# Designing an Antibody Fv Against a DUF1858 Protein

A proline stands in a short loop between helices, at the centre of the site considered here. The target is a DUF1858 domain-containing protein from Bacillota, and the binder is an antibody Fv.

Target sequence: MEKVLNIHESIFDMVSRHPEVVGIMVELGFKDIAKPGMLQTAGRIMTLSKGMKLKKMNMETVRLTFQQHGFHVIE

Starting binder: VH: EVQLLESGGGLVQPGGSLRLSCAASGFTFGDNSMSWVRQAPGKGLELVSDIFSKDNFGATYYSDSVKDRFTISRDDSKNTLYLQMNSLRAEDTAVYYCTVDADDDDEYWGQGTLVTVSS VL: DIQLTQSPSSLSASVGDRVTITCRASQSLRYGRIDFLHWYQQKPGKAPKLLIYRASILQSGVPSRFSGSGSGTDFTLTISSLQPEDFATYYCQHNYVDGSTFGGGTKVEIK

Modelled complex:
């Protein structure tokens, strides 16, 4: 019932299960993930954990935004 | 101020090659995704290719219409984006624009360079 | 493949008129809470200029007379009081994961 998101899995795998994740990541400021080709290339390697470090984003912001969309975020 | 200036367009015969350049300034070049978009005379816009930031491993995307004929690349030391166009066809005739999405959610376009593919 | 159909293909209006342009998508452009539909203005001989992104967000520097609305498959660009400098062609765009599609354009002429 509750959707679960692991910050260490690839963005490609997350989106494969939950397509709405692309929109949520754009809300968080990951603007490139929606661009044509990104998910199928870099998205297979990139994780939410890596993206958060690159953008210096704190876990609380990520958790709250995903929670608003019905996701439980695990580390 | 972000500035993008395309060059390298011109007249070329079918089957020929051409390399477009886009000189960039006013932003951190390697940290942003950039694109080539084209517009055939009297037609709408078409995405040609994307190149993504270093943080996204410099991954590239090509529309089906240009895949295997065009190559996008960039040289961070020169702040320049390139489009190598091989095996050119008449339908590649267009104004080619480079674009960038800067970190402030603003999108910038160059003035464009005309490529004409004609016998 | 997603198709974008703009209406009308052209229109003429007077300064001060309210102008409405529509864009209809062949399938929903909404993912999460974001509609991946954008509006561009292009004046003759110039590059396109982004006006509205994600259906309703005004790009920096764009006059407040421009607004975007709609969600899912039906989107509208509105110019609340047409000005002489708004003579241009307007395009909607969907740019998402599998590719990019632009609408056919709407040419706005000022009487």
């Amino acid at each position: 019932m509750e959707k679960v998101l692991n910050i260490h899995e690839s963005i490609f795998d997350m989106v494969s299960r939950h397509p709405e994740v692309v929109g949520i990541m754009v809300e968080l400021g990951f603007k490139d993930i929606a661009k044509p080709g990104m998910l199928q290339t870099a998205g297979r390697i990139m994780t939410l954990s890596k993206g958060m470090k690159l953008k210096k984003m704190n876990m609380e912001t990520v958790r709250l935004t995903f929670q608003q969309h019905g996701f439980h975020v695990i580390e | 101020e972000v500035q993008l200036l395309e060059s390298g367009g011109g007249l070329v015969q079918p089957g020929g090659s051409l390399r477009l350049s886009c000189a960039a300034s006013g932003f951190t070049f390697g940290d942003n995704s950039m694109s080539w978009v084209r517009q055939a005379p009297g037609k709408g816009l078409e995405l040609v290719s994307d190149i993504f930031s270093k943080d996204n491993f410099g991954a590239t995307y090509y529309s089906d219409s240009v895949k295997d004929r065009f190559t996008i690349s960039r040289d961070d030391s020169k702040n320049t984006l390139y489009l190598q166009m091989n095996s050119l066809r008449a339908e590649d005739t267009a104004v080619y624009y480079c674009t960038v999405d800067a970190d402030d959610d603003d999108e910038y376009w160059g003035q464009g360079t005309l490529v004409t593919v004609s016998s | 493949d997603i198709q974008l159909t703009q209406s009308p293909s052209s229109l003429s209006a007077s300064v001060g008129d309210r102008v409405t342009i529509t864009c209809r998508a062949s399938q929903s452009l909404r993912y999460g809470r974001i509609d991946f539909l954008h509006w561009y203005q292009q004046k003759p001989g110039k590059a396109p200029k982004l006006l509205i992104y994600r259906a309703s967000i005004l790009q920096s520097g764009v006059p407040s007379r421009f607004s975007g609305s709609g969600s899912g498959t039906d989107f509208t660009l509105t110019i609340s009081s047409l000005q002489p400098e708004d003579f241009a062609t307007y395009y909607c765009q969907h740019n998402y994961v599998d590719g990019s599609t632009f609408g056919g354009g709407t040419k706005v002429e000022i009487k």

Binder residues are marked HC (heavy chain) or LC (light chain) and numbered sequentially along each chain. Initially, the target's Pro36 lies against HC Leu47, HC Tyr61 and LC Asn95. CDR-H2 covers target Met38, Ala42 and Ile45, while CDR-L1 covers target Gly23, Val26 and Glu27.

All structures and binding outcomes here are computed, and none has been measured. Each variant is compared with the parent sequence, meaning the best design so far.

## 1. HC Ser33Arg + Phe52Gln

With HC Ser33Arg + Phe52Gln, the binder is expected to bind far less tightly. The serine's hydrogen bond to target Asp32 disappears, as does the phenylalanine's packing against target Lys35, Gly37 and Met38. Both replacements only graze the surface near target Thr41, and other contacts fall away in both chains. Losing the ring, adding a bulky cation, or both may unseat the binder.

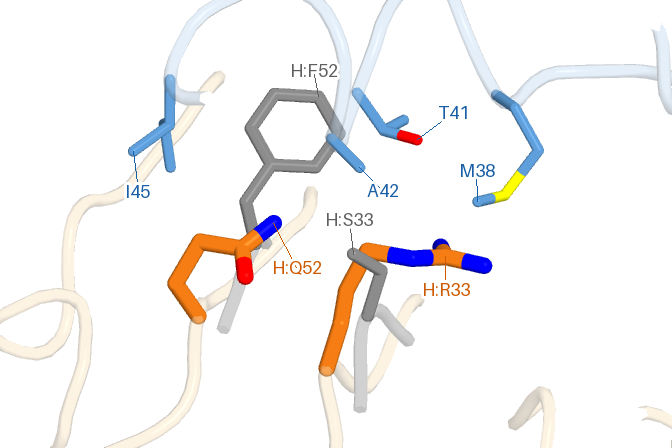
HC Ser33Arg + Phe52Gln near target Met38, Thr41 and Ala42, with the old binder overlaid on the new pose (old side chains gray, new orange, target residues blue). Only one of the repeated predictions is pictured each time, with dashes for its possible hydrogen bonds; a bond that most other predictions lack is treated as absent in the text.

## 2. HC Asn56Ala + Asp103Ser

The prediction for HC Asn56Ala + Asp103Ser is affinity-neutral. Alanine rests against target Met38 as asparagine does, suggesting that the amide is dispensable. HC position 103 gives up only a marginal contact with target Lys31. Neutral edits, like harmful ones, are not carried forward.

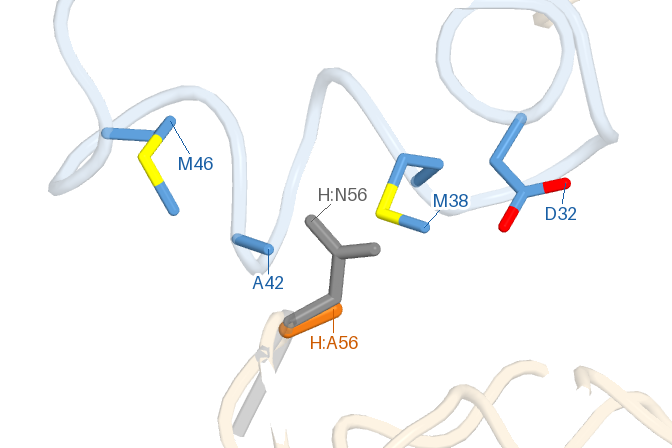
HC Asn56Ala beside target Asp32, Met38 and Ala42.

## 3. HC Asp105Gly

Once HC Asp105Gly is introduced, binding is expected to stay level with the parent sequence. The aspartate only brushes target Lys31 in this model, so there seems little to lose when glycine makes no lasting contact.

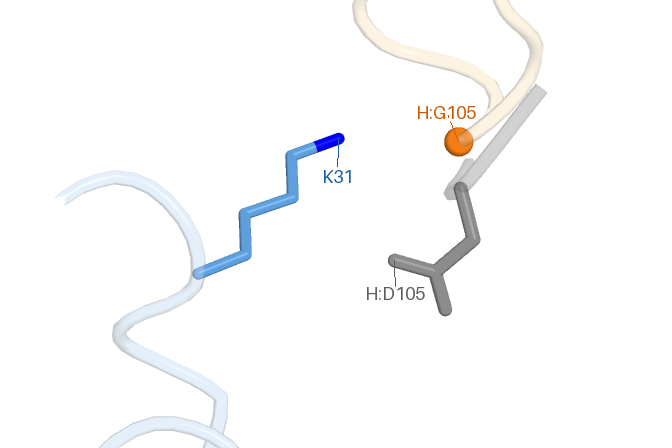
HC Asp105Gly near target Lys31.

## 4. LC Arg54Trp + Tyr96Arg

LC Arg54Trp + Tyr96Arg is expected to lower affinity for the target. Tryptophan turns a faint contact with target Val26 into packing against Val26 and Lys31. However, arginine fails to replace the tyrosine's packing against target Val22 and Ala34, and hydrogen bonds to target Lys31 and Gln40 vanish elsewhere. A charge may suit this nonpolar patch poorly, although the tryptophan could also be responsible.

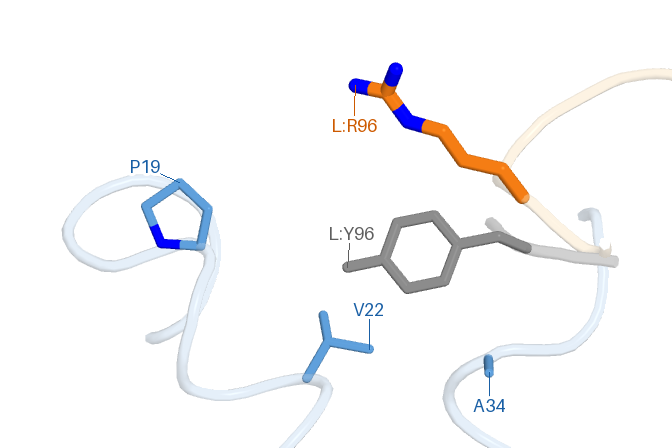
LC Tyr96Arg with target Pro19, Val22 and Ala34.

## 5. HC Asp55Glu

The complex bearing HC Asp55Glu is predicted to be about as tight as that of the parent sequence. Either acid lies against target Leu54, whose side chain offers no partner for a charge, so the extra reach apparently adds nothing.

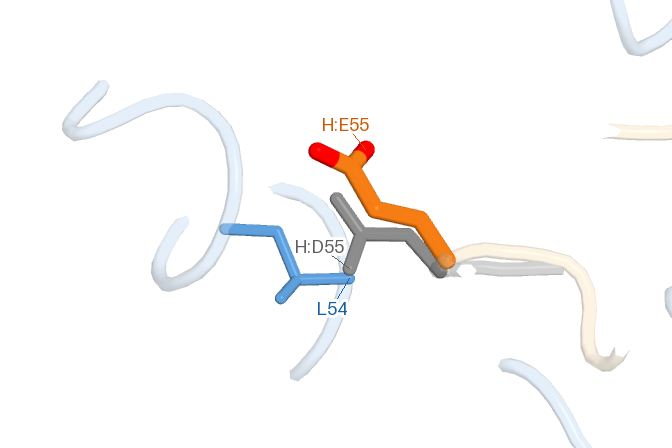
HC Asp55Glu beside target Leu54.

## 6. HC Asn56Leu + LC Arg33Tyr

Judged against the parent sequence, the modelled hold of HC Asn56Leu + LC Arg33Tyr is neither firmer nor looser. Leucine keeps the contact with target Met38 and adds Asp32 and Ala42. Tyrosine stays against target His69, but loses the arginine's hydrogen bond to it and the salt bridge to target Glu27. Gain and loss may cancel, or both may be small.

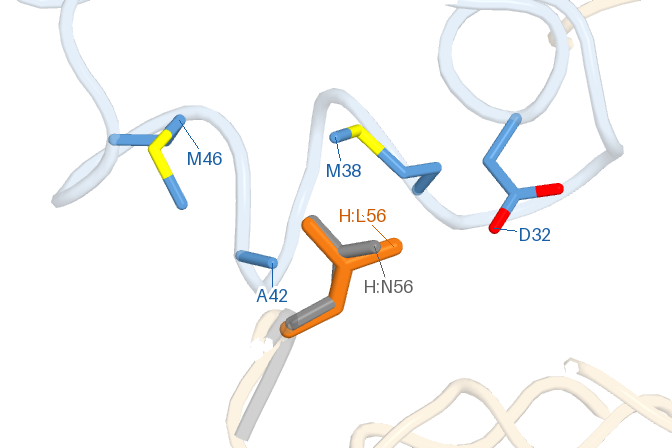
HC Asn56Leu among target Asp32, Met38 and Ala42.

## 7. LC Tyr96Val + Val97Tyr

With LC Tyr96Val + Val97Tyr, the binder is expected to bind more tightly. The aromatic ring effectively moves one place along CDR-L3. LC Val96 retains only a light touch on target Val22 and Ala34. LC Tyr97 keeps the old valine's contact with target Leu39 and also reaches Val15 and Val22, while preserving backbone hydrogen bonds to target Ala34, Gly37 and Gln40.

Fuller coverage of this hydrophobic patch plausibly outweighs hydrogen bonds lost elsewhere, though neither edit is tested alone. Both enter the parent sequence.

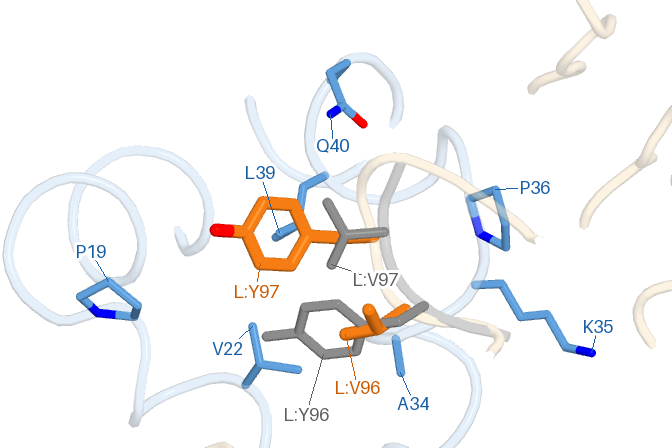
LC Tyr96Val + Val97Tyr with target Val22, Ala34, Leu39 and Gln40.

## 8. LC Gly32Ala + Val96Asn

The prediction for LC Gly32Ala + Val96Asn is affinity-enhancing. Where glycine only skims target Glu20 and His69, alanine settles against target Gly23. A glycine in a helix leaves a shallow hollow that a methyl group can fill. Neighbouring LC Tyr31 and Arg33 also gain packing, against target Glu20 and Glu27 respectively.

The asparagine, like the valine before it, makes only glancing contacts. This hints at the alanine as the cause without isolating it. Both edits are carried forward.

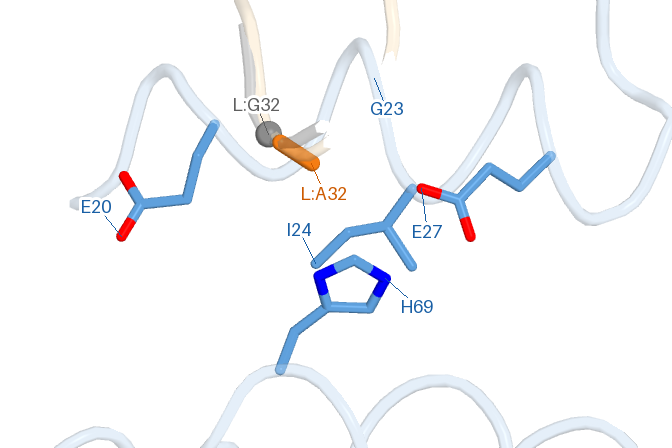
LC Gly32Ala near target Glu20, Gly23 and Glu27.

## 9. LC Asn95Glu

Once LC Asn95Glu is introduced, binding is expected to increase relative to the parent sequence. Glutamate preserves the contact with target Pro36 and adds a salt bridge to target Lys35, which neutral asparagine cannot form. That charge pairing probably explains the gain, which comes even though LC Tyr97 loses its backbone hydrogen bond to target Ala34. The edit joins the parent sequence.

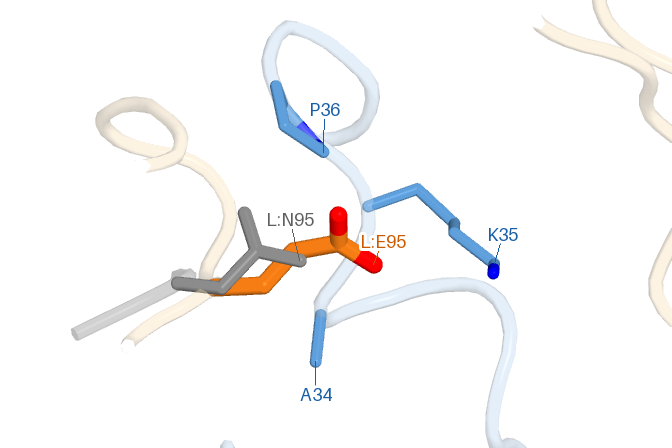
LC Asn95Glu beside target Ala34, Lys35 and Pro36.

## 10. HC Phe57Leu + Asp105Ser

HC Phe57Leu + Asp105Ser is expected to leave affinity intact. Leucine still covers target Ala42 and Ile45 but no longer reaches Met46, so a smaller hydrophobe may suffice. In the current parent sequence, HC Asp105 forms a salt bridge with target Lys31, and serine removes it at no evident cost.

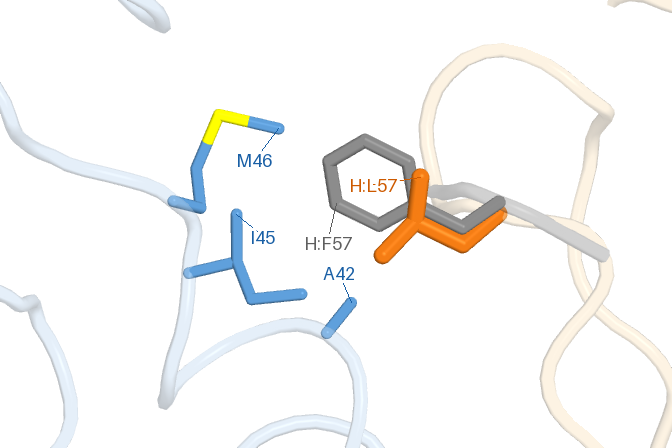
HC Phe57Leu with target Ala42, Ile45 and Met46.

## 11. HC Ser33Glu + Asp50Thr

The complex bearing HC Ser33Glu + Asp50Thr is predicted to be no tighter or looser than that of the parent sequence. Serine here only grazes target Asp32. Glutamate gains a salt bridge to target Lys35 but brings its negative charge close to Asp32, so repulsion may offset attraction. Threonine gives up a faint contact with target Pro36.

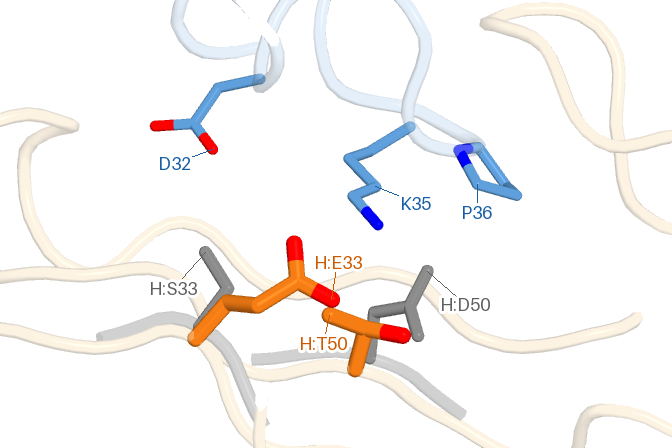
HC Ser33Glu + Asp50Thr near target Asp32, Lys35 and Pro36.

## 12. HC Asp105Ser + LC Tyr97Phe

Judged against the parent sequence, HC Asp105Ser + LC Tyr97Phe has much the same computed hold. Phenylalanine reproduces the tyrosine's packing against target Val15, Val22 and Leu39, along with its backbone hydrogen bonds. The hydroxyl therefore appears unnecessary. Serine again removes the salt bridge to target Lys31.

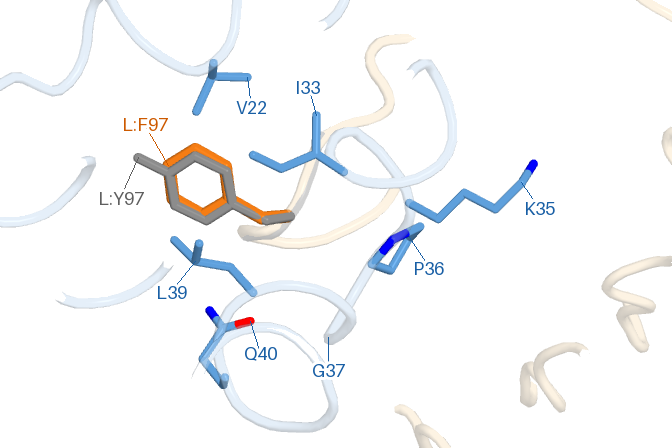
LC Tyr97Phe with target Val22, Gly37, Leu39 and Gln40.

## 13. LC Glu95Arg + Tyr97Arg

With LC Glu95Arg + Tyr97Arg, the binder is expected to bind far less tightly. It cannot be placed reliably on the target, so we can reason only from the old contacts. One arginine replaces the acid paired with target Lys35, and the other replaces the ring against target Val15, Val22 and Leu39. Charge repulsion and the cost of burying a charge are both plausible causes.

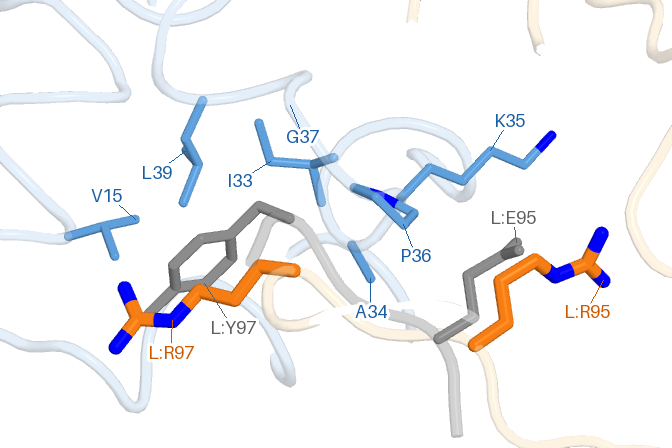
LC Glu95Arg + Tyr97Arg with target Val15, Lys35, Pro36 and Leu39.

## 14. LC Ala32Arg + Asn96Gln

The prediction for LC Ala32Arg + Asn96Gln is strongly affinity-reducing. Arginine leaves target Gly23 to lie against Glu20, Ile24 and His69, hydrogen bonding to the last. Glutamine still touches target Ala34 but lacks the backbone hydrogen bond that LC Asn96 now makes there, while LC Tyr97 regains its own.

These contacts do not explain so large a drop. A poorer fit of the longer side chains is one possibility.

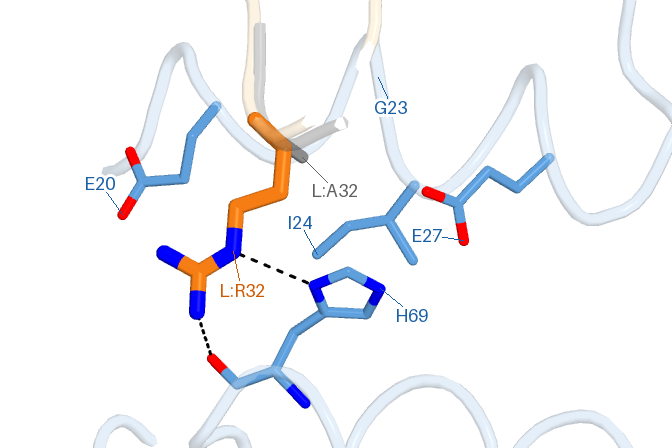
LC Ala32Arg among target Glu20, Gly23, Ile24 and His69.

## 15. HC Phe57Tyr

Once HC Phe57Tyr is introduced, binding is expected to match the parent sequence. Both rings cover target Ala42, Ile45 and Met46, and the added hydroxyl gains no hydrogen bond on this nonpolar surface.

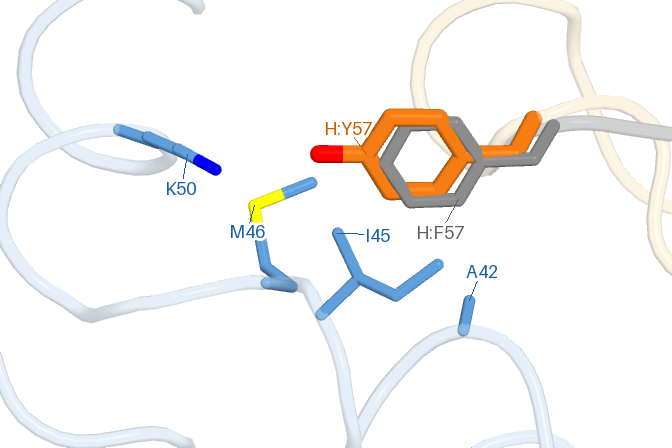
HC Phe57Tyr with target Ala42, Ile45, Met46 and Lys50.

## 16. HC Asp50Met + Asn56Gly

HC Asp50Met + Asn56Gly is expected to leave affinity essentially unchanged. Methionine lies against target Lys35 and Pro36, where aspartate scarcely reaches the proline. Glycine surrenders most of the contact with target Met38 and Ala42, and LC Asn96 loses its backbone hydrogen bond to target Ala34. The changes may balance.

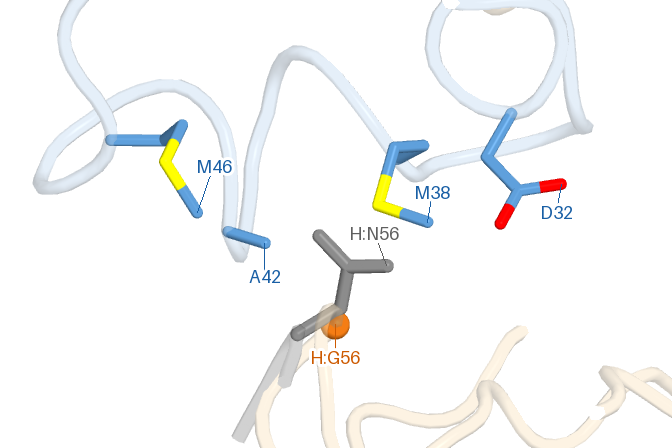
HC Asn56Gly near target Asp32, Met38 and Ala42.

## 17. HC Asp105Ser

The complex bearing HC Asp105Ser is predicted to be about as tight as that of the parent sequence. The salt bridge to target Lys31 is lost, with no second edit to compensate. It probably contributes little, as is common for charge pairs exposed to water.

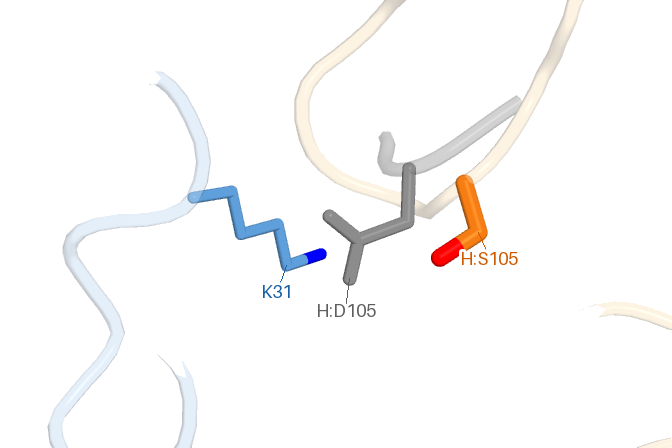
HC Asp105Ser near target Lys31.

## The resulting design

The best design is variant 9, which carries LC Gly32Ala + Asn95Glu + Tyr96Asn + Val97Tyr relative to the start, with the HC unchanged. Its interface is modelled with confidence, and it is predicted to bind far better than the starting binder.

Final sequence: VH: EVQLLESGGGLVQPGGSLRLSCAASGFTFGDNSMSWVRQAPGKGLELVSDIFSKDNFGATYYSDSVKDRFTISRDDSKNTLYLQMNSLRAEDTAVYYCTVDADDDDEYWGQGTLVTVSS VL: DIQLTQSPSSLSASVGDRVTITCRASQSLRYARIDFLHWYQQKPGKAPKLLIYRASILQSGVPSRFSGSGSGTDFTLTISSLQPEDFATYYCQHENYDGSTFGGGTKVEIK

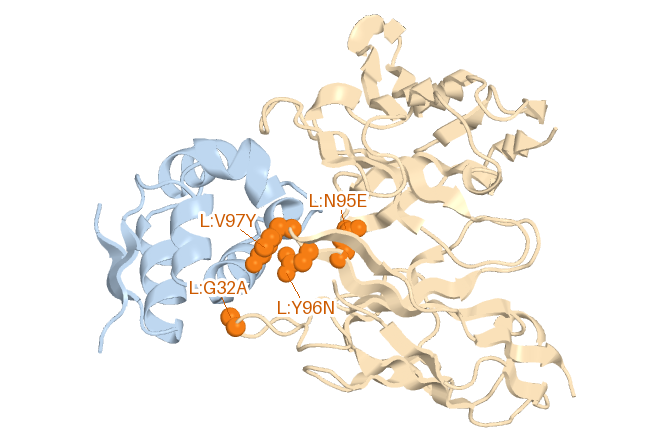
The final complex, with the target pale blue, the binder pale orange and side chains that differ from the start as orange spheres.

## What this target wants from a binder

The predictions favor an acid at LC 95 to pair with target Lys35, the only gain traced to a single edit. They also favor tyrosine or phenylalanine at LC 97, covering target Val15, Val22 and Leu39 while its backbone bonds to Gly37 and Gln40. A small alanine at LC 32, against target Gly23, is favored together with asparagine at LC 96.

In the HC, the models support keeping Phe52 over the target's central loop, although it is only edited as part of a pair. HC 57 accepts phenylalanine, leucine or tyrosine against target Ala42 and Ile45, and HC 55, 56 and 105 tolerate the replacements tried. HC Leu47 and Tyr61 and LC Ile34 and Phe36 supply further nonpolar contacts but remain untested.

The predictions argue against introducing arginine at HC 33 or LC 32, 95, 96 or 97. Every variant that does so fares worse, though always with a second edit present. Overall, they favor hydrophobic side chains sized to the target's nonpolar patches, and an acid that reaches target Lys35 without crowding target Asp32.